The target is CdiI from Pseudomonas aeruginosa.

Target sequence: MPERVGLSGWAWRSSSPVAVISRSLDEMVGICGDFELSEDGLDEFHFAVYRYVGKYFLLLRYFNYPGEGDVFMHDGEFDSEALFGFLSGIGLSESDVSWMLREGNG

Starting binder sequence: EPIIVYVIAPFPLDPDSNEKVLILYDVYRNGEFIRSLPHPVPAKPQTIRERIQLNKPKETDELIVKVSVLTQDGKKEQIAEFKL

Folding the sequences together gives this model.
């Protein structure tokens, strides 16, 4: 099952979006729990970092970028089965996903 | 305050497709990558209006937004760049 971990190991410069979630922040809190808060000097954001099958997954939602939640993975770690297993493991299904990467460059 | 970005889809799109593409806004401050802001849109010809609100940038900061299209097969193409 996906395990919650801290942000300190996240490699921002080497990450890419892999999915976009069509659930609201409140719905996501109900499904997978509270999100942490941080900021990057330009905006504040809610986030959660998970470790799953040897890979990192970041859920991210900026305060001032409306709408959907974003899922990122480190470059080169994309695997469609791992992504699907991660989403399922935190309580989401394909109907909750408005966009999903199907193949990586790699 | 908010920055409004207009983008025209840069490649021929199949009007019969239900596939979405990801419009990706990569924000750089003083040459440093800060964030990616993804926005799924239908894979069809369109003009996209995006409101990007940035809190309290310093007057001396150089902000650049690079706009790309990312398809589900992992291909990414930069279609625009704005200096803010």
């Amino acid at each position: 099952m996906p395990e919650r971990v801290g942000l300190s190991g996240w490699a921002w410069r080497s990450s890419s979006p892999v999915a976009v979630i069509s659930r609201s922040l409140d719905e996501m809190v109900g499904i997978c729990g509270d999100f942490e808060l941080s900021e990057d000097g330009l905006d504040e954001f809610h986030f959660a970092v998970y470790r799953y099958v040897g890979k990192y997954f970041l859920l991210l939602r900026y305060f001032n970028y409306p709408g959907e939640g974003d899922v990122f993975m480190h470059d080169g770690e994309f695997d469609s089965e791992a992504l699907f297993g991660f989403l399922s493991g935190i309580g989401l299904s394909e109907s909750d996903v408005s966009w999903m990467l199907r193949e990586g460059n790699g | 305050e908010p920055i409004i970005v207009y983008v025209i889809a840069p490649f021929p799109l199949d009007p019969d497709s239900n596939e979405k593409v990801l419009i990706l806004y990569d924000v750089y401050r003083n040459g440093e990558f800060i964030r990616s802001l993804p926005h799924p849109v239908p894979a069809k010809p369109q003009t996209i209006r995006e409101r990007i609100q940035l809190n309290k940038p310093k007057e001396t900061d150089e902000l650049i937004v690079k706009v790309s299209v990312l398809t589900q097969d992992g291909k990414k193409e930069q279609i625009a760049e704005f200096k803010l």

All structures and outcomes described here are computed predictions, and none has been tested experimentally.

The first candidate, R35K+S36T, has an estimated affinity higher than that of the starting binder. On the binder's third strand, Lys35 keeps the arginine's salt bridges to target Asp40 and Asp43, while Thr36 touches target Pro17 as well as the Phe72 that serine reached. Threonine suits strands and adds a methyl group, which may help on this nonpolar patch, although neither change is tested alone. Binder Lys56 also gains a backbone hydrogen bond with target Leu42, and this candidate becomes the current lead.

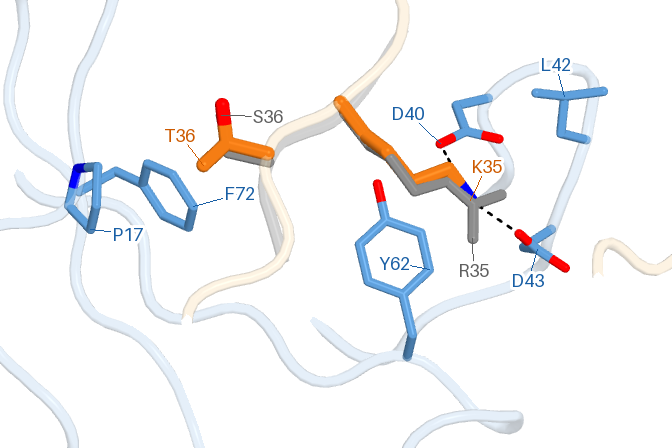
R35K+S36T is shown with target Pro17, Asp40, Leu42, Asp43, Tyr62 and Phe72, with old side chains gray, new ones orange and target residues blue. In every panel, a dashed line is a polar contact in that particular model; the text follows the consensus of the predictions, so the two can differ.

As far as binding the target goes, D73R is predicted to be neutral. The binder's loop aspartate only grazes target Glu103, and arginine lies against it more fully, but no salt bridge appears despite the opposite charges. The change is not kept.

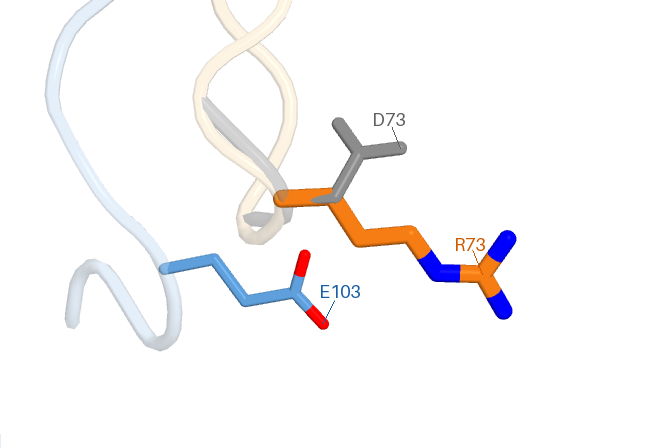
D73R is shown beside target Glu103.

The computed verdict on R29E+N55F is reduced binding. Binder Arg29 donates a hydrogen bond to the backbone of target Gly41, which glutamate cannot replace. Phe55 loses the asparagine's backbone bonds to target Leu42 and Asp43, and binder Lys56 also releases Leu42. Either change could loosen the hold on this target loop, and both are dropped.

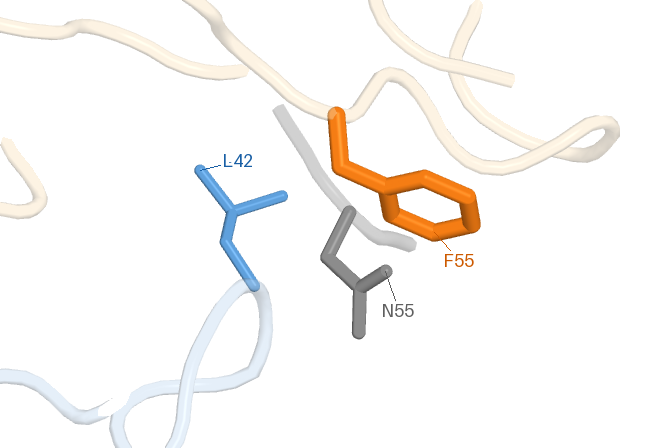
N55F is shown near target Leu42, with the old binder laid onto the new pose.

The I34V+L37F variant's affinity is estimated to be lower than that of the current lead. Val34 still meets target Asp40 and Leu42, and Phe37 still meets target Tyr62 and Tyr65. Between them, however, binder Thr36 loses target Pro17 and Phe72, suggesting that the altered side-chain sizes shift how the strand sits.

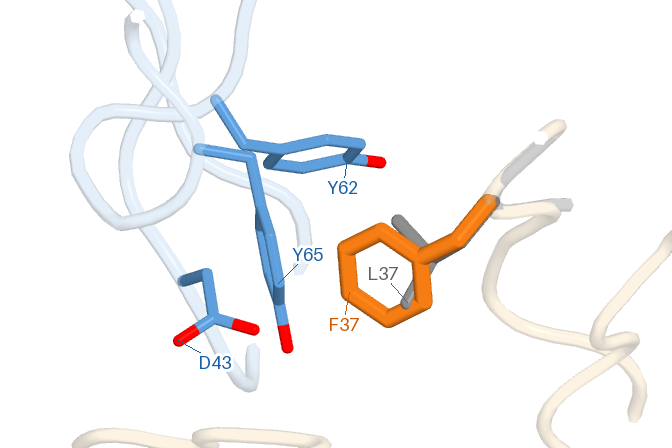
L37F is shown with target Asp43, Tyr62 and Tyr65.

For target binding, K35L+N55P is predicted to be strongly detrimental. Leu35 retains target Tyr62 but gives up Leu42 and the salt bridges to Asp40 and Asp43. Proline has no amide hydrogen and restricts the backbone, which may explain why binder positions 55 and 56 both lose their hydrogen bonds with target Leu42. The cost cannot be divided between the two changes.

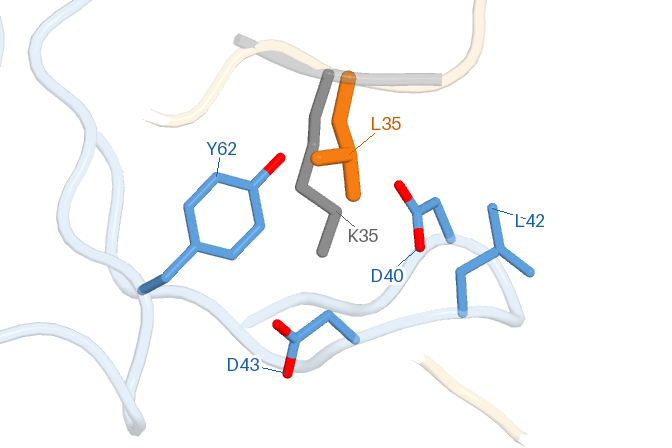
K35L is shown with target Asp40, Leu42, Asp43 and Tyr62.

The verdict on K20L+Q72N is greatly reduced binding in the model. Binder Gln72 rests against target Trp99 and Arg102, bonds to the backbone of Met100, and pairs its own backbone with Arg102 and Glu103. The shorter asparagine merely brushes target Trp99 and Leu101, while Leu20 loses the lysine's backbone bond to Trp99. Together, the changes appear to detach much of the target's C-terminal segment from the binder.

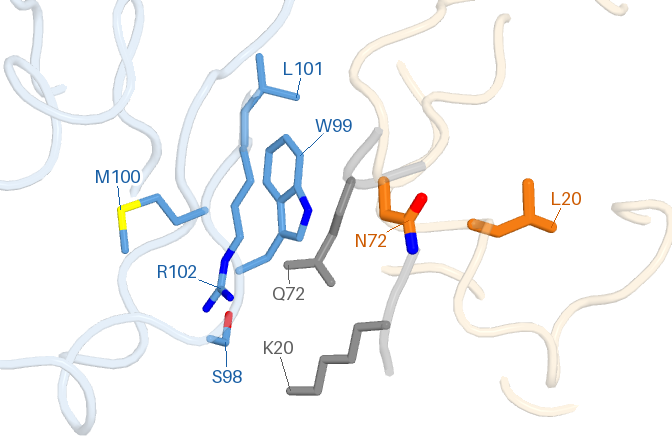
K20L+Q72N is shown with target Ser98 through Arg102.

The affinity of V21Y+L22E is estimated to be far below that of the current lead. The variant cannot be placed reliably on the target, so its contacts are unknown. In the lead, Val21 only skims target Trp99, whereas Leu22 sits against Pro17 and Trp99. A carboxylate on these nonpolar rings is a plausible cause, though the bulky tyrosine may contribute.

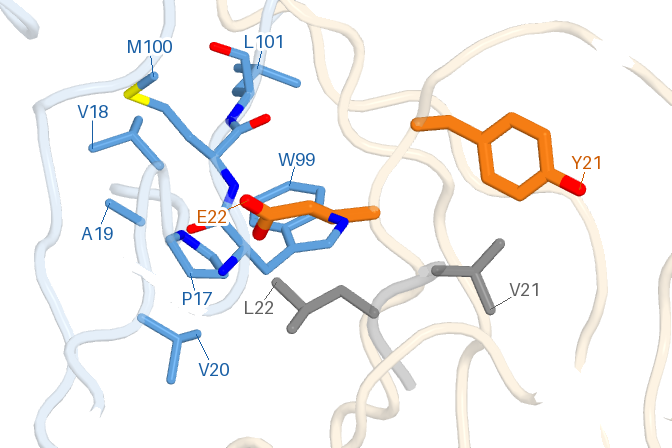
V21Y+L22E is laid onto the earlier pose, near target Pro17, Val20 and Trp99.

In terms of binding, Q72H+D73K is expected to be neutral, and it is not retained. His72 loses the glutamine's contacts with target Trp99 and Met100 but preserves the backbone pairing with Arg102 and Glu103, and binder Lys73 leans on that same glutamate. Comparison with the Asn72 candidate suggests that the pairing matters more than glutamine itself.

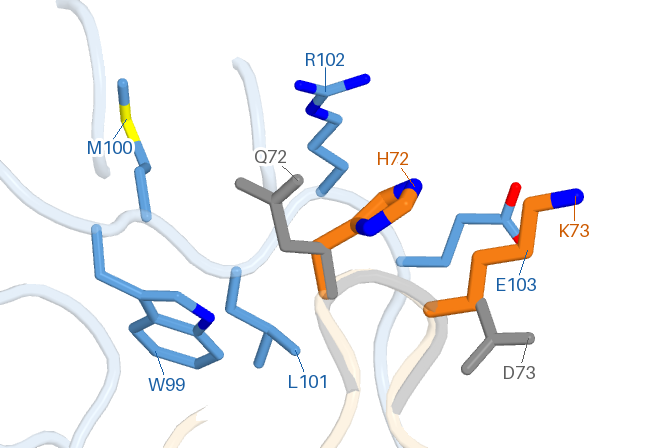
Q72H+D73K is shown with target Trp99 through Glu103.

The modelled verdict on K35M+P57D is essentially unchanged binding, so the current lead stands. Met35 forms no salt bridges but, unlike leucine, stays against both target Leu42 and Tyr62. A long, flexible chain may therefore count for more here than charge. Binder position 57 trades a faint contact with target Leu42 for one with Gly41, and binder Lys56 loses its bond with Leu42 at no evident net cost.

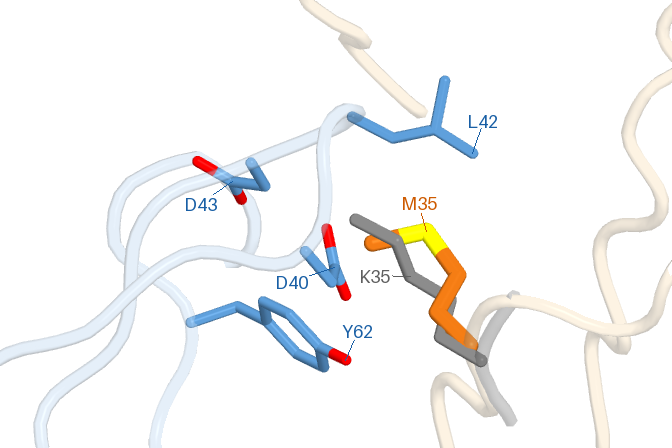
K35M is shown with target Asp40, Leu42, Asp43 and Tyr62.

The I52L+P57V variant's affinity is estimated to be close to that of the current lead, which stays in place. Leu52 just reaches target Tyr65, where isoleucine has no stable contact, and Val57 is as marginal to target Leu42 as proline. Both positions seem peripheral.

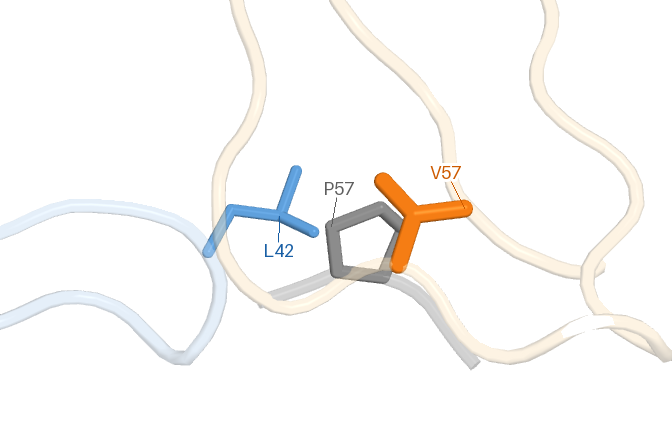
P57V is shown beside target Leu42.

As far as predicted binding goes, E50D+P57A is neutral, and the pair is set aside. Shortening binder Glu50 removes a light contact with target Tyr65, and Ala57 remains at the fringe of target Leu42. Neither original side chain appears to contribute much.

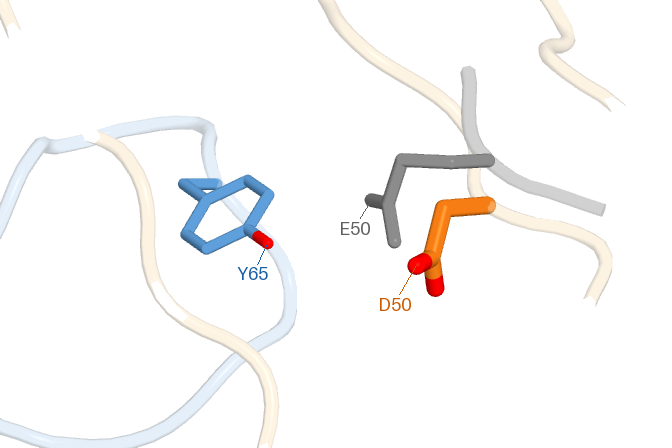
E50D is shown near target Tyr65.

The computed verdict on L37P is sharply reduced binding. Binder Leu37 lies against target Tyr62 and Tyr65, whereas proline reaches only Tyr65. Binder Thr36 also loses target Pro17 and Phe72, and binder Pro40 loses target Trp99. Proline fits strands poorly, so it probably distorts this central strand as well as removing nonpolar surface.

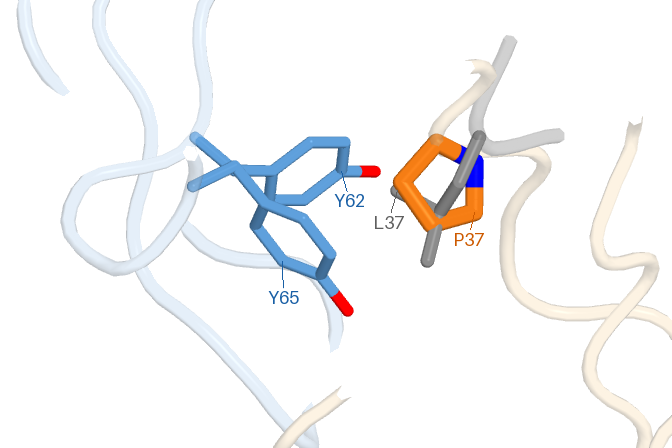
L37P is shown with target Tyr62 and Tyr65.

The L13G variant's affinity is estimated to exceed that of the current lead. Neither residue at this binder loop position contacts the target consistently. A hydrogen bond appears elsewhere, between binder Gln72 and target Arg102, but the local contacts do not explain the gain. Gly13 is carried forward with Lys35 and Thr36.

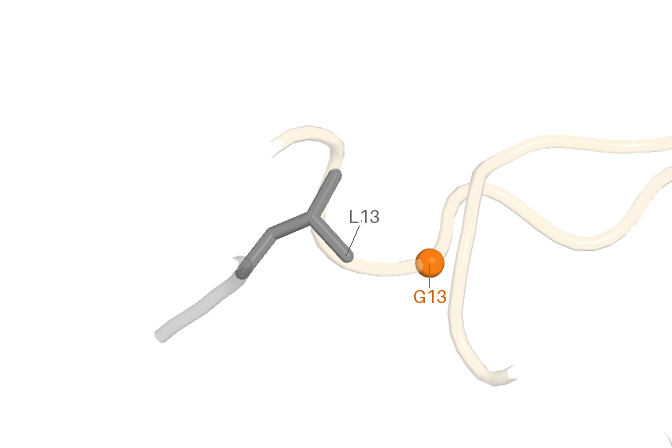
L13G is shown with the old binder laid onto the new pose and no target residue near enough to draw.

For binding the target, I34Y+L54R is predicted to be highly detrimental. Tyr34 keeps the isoleucine's contacts with target Asp40 and Leu42 and adds a hydrogen bond to the Asp40 backbone, while Arg54 loses the leucine's slight contact with target Leu42 and Asp43. Elsewhere, binder Thr36 leaves target Phe72, binder Pro40 leaves target Trp99, and binder Asn55 loses its backbone bond to target Asp43. The larger side chains may disturb the overall fit more than the new bond can offset.

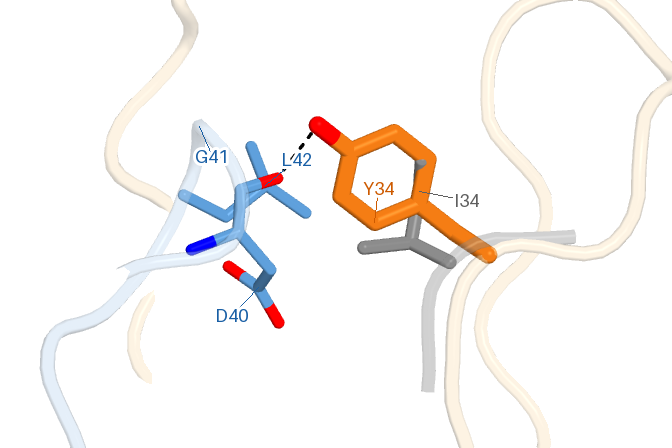
I34Y is shown with target Asp40, Gly41 and Leu42.

The verdict on E50V+L70F is little change in predicted binding, and neither change is kept. Phe70 extends the leucine's contact with target Trp99 to Pro17 and Leu101. However, Val50 loses target Tyr65, binder Lys20 its bond to target Trp99, and binder Thr36 its contact with target Pro17, so gains and losses may cancel.

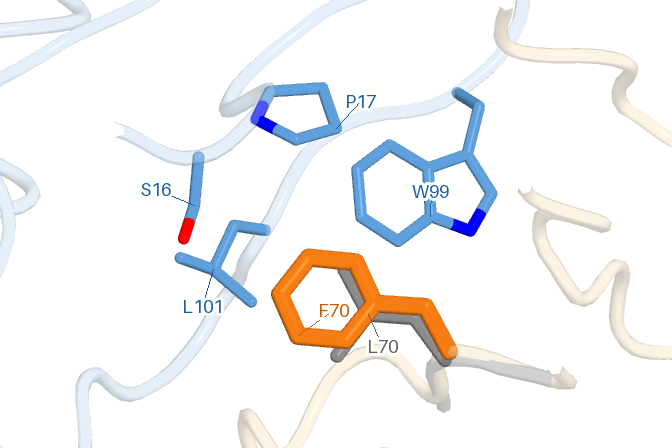
L70F is shown with target Ser16, Pro17, Trp99 and Leu101.

The P57A+L84N variant's affinity is estimated to be higher than that of the current lead, and both changes are adopted. Ala57, like proline, only grazes target Leu42, and binder position 84 has no lasting contact before or after. Binder Gln53 gains a backbone bond to target Tyr65, while binder Leu54 and Lys56 settle against target Leu42 and Gly41, respectively. The loop may sit better without proline, but the earlier pair containing P57A is neutral, so the source of the gain is uncertain.

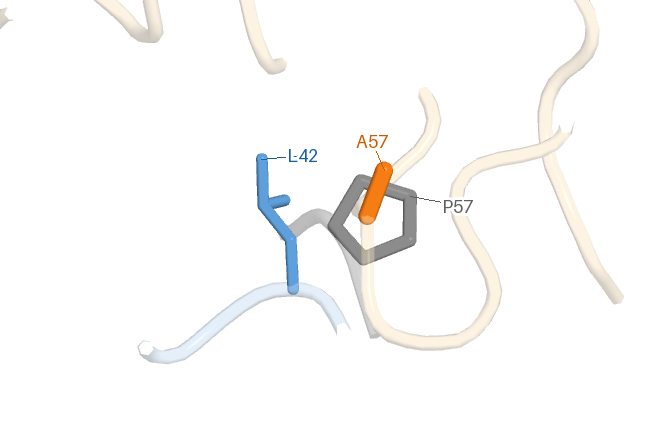
P57A is shown beside target Leu42.

The best design overall carries L13G+R35K+S36T+P57A+L84N and is predicted to bind far better than the starting binder, with a confidently modelled interface.

Final binder sequence: EPIIVYVIAPFPGDPDSNEKVLILYDVYRNGEFIKTLPHPVPAKPQTIRERIQLNKAKETDELIVKVSVLTQDGKKEQIAEFKN

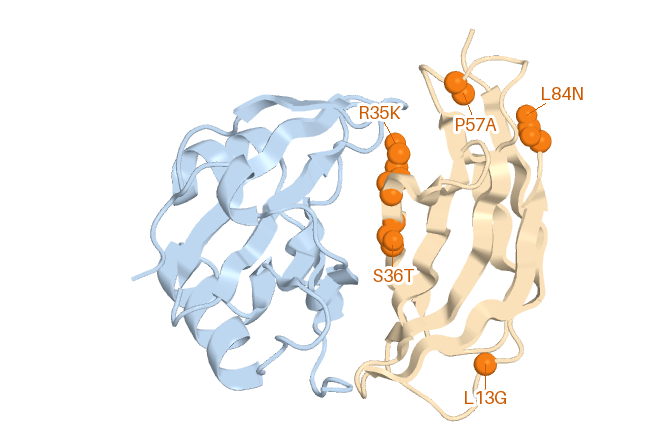
The final complex is shown with the target pale blue, the binder pale orange and side chains that differ from the start as orange spheres.

The predictions favor a binder whose third strand fits the target closely, with Ile34 at target Leu42, threonine at position 36 by target Pro17, and Leu37 against target Tyr62 and Tyr65. Binder position 35 suits a long, flexible side chain: lysine pairs with target Asp40 and Asp43, though methionine appears tolerated. Nonpolar binder residues Leu22, Leu24, Pro38, Pro40 and Leu70 cover the patch formed by target Pro17, Val20 and Trp99.

Hydrogen bonds to the target's backbone secure the flanks. Binder Arg29 and Asn55 hold target Gly41 and Leu42, and glutamine or histidine at binder position 72 pairs with target Arg102 and Glu103. The predictions disfavor proline at binder position 37. On the evidence of paired changes only, they also disfavor a negative charge at 22 or 29, aromatic residues at 34 or 37, arginine at 54, phenylalanine or proline at 55, and asparagine at 72.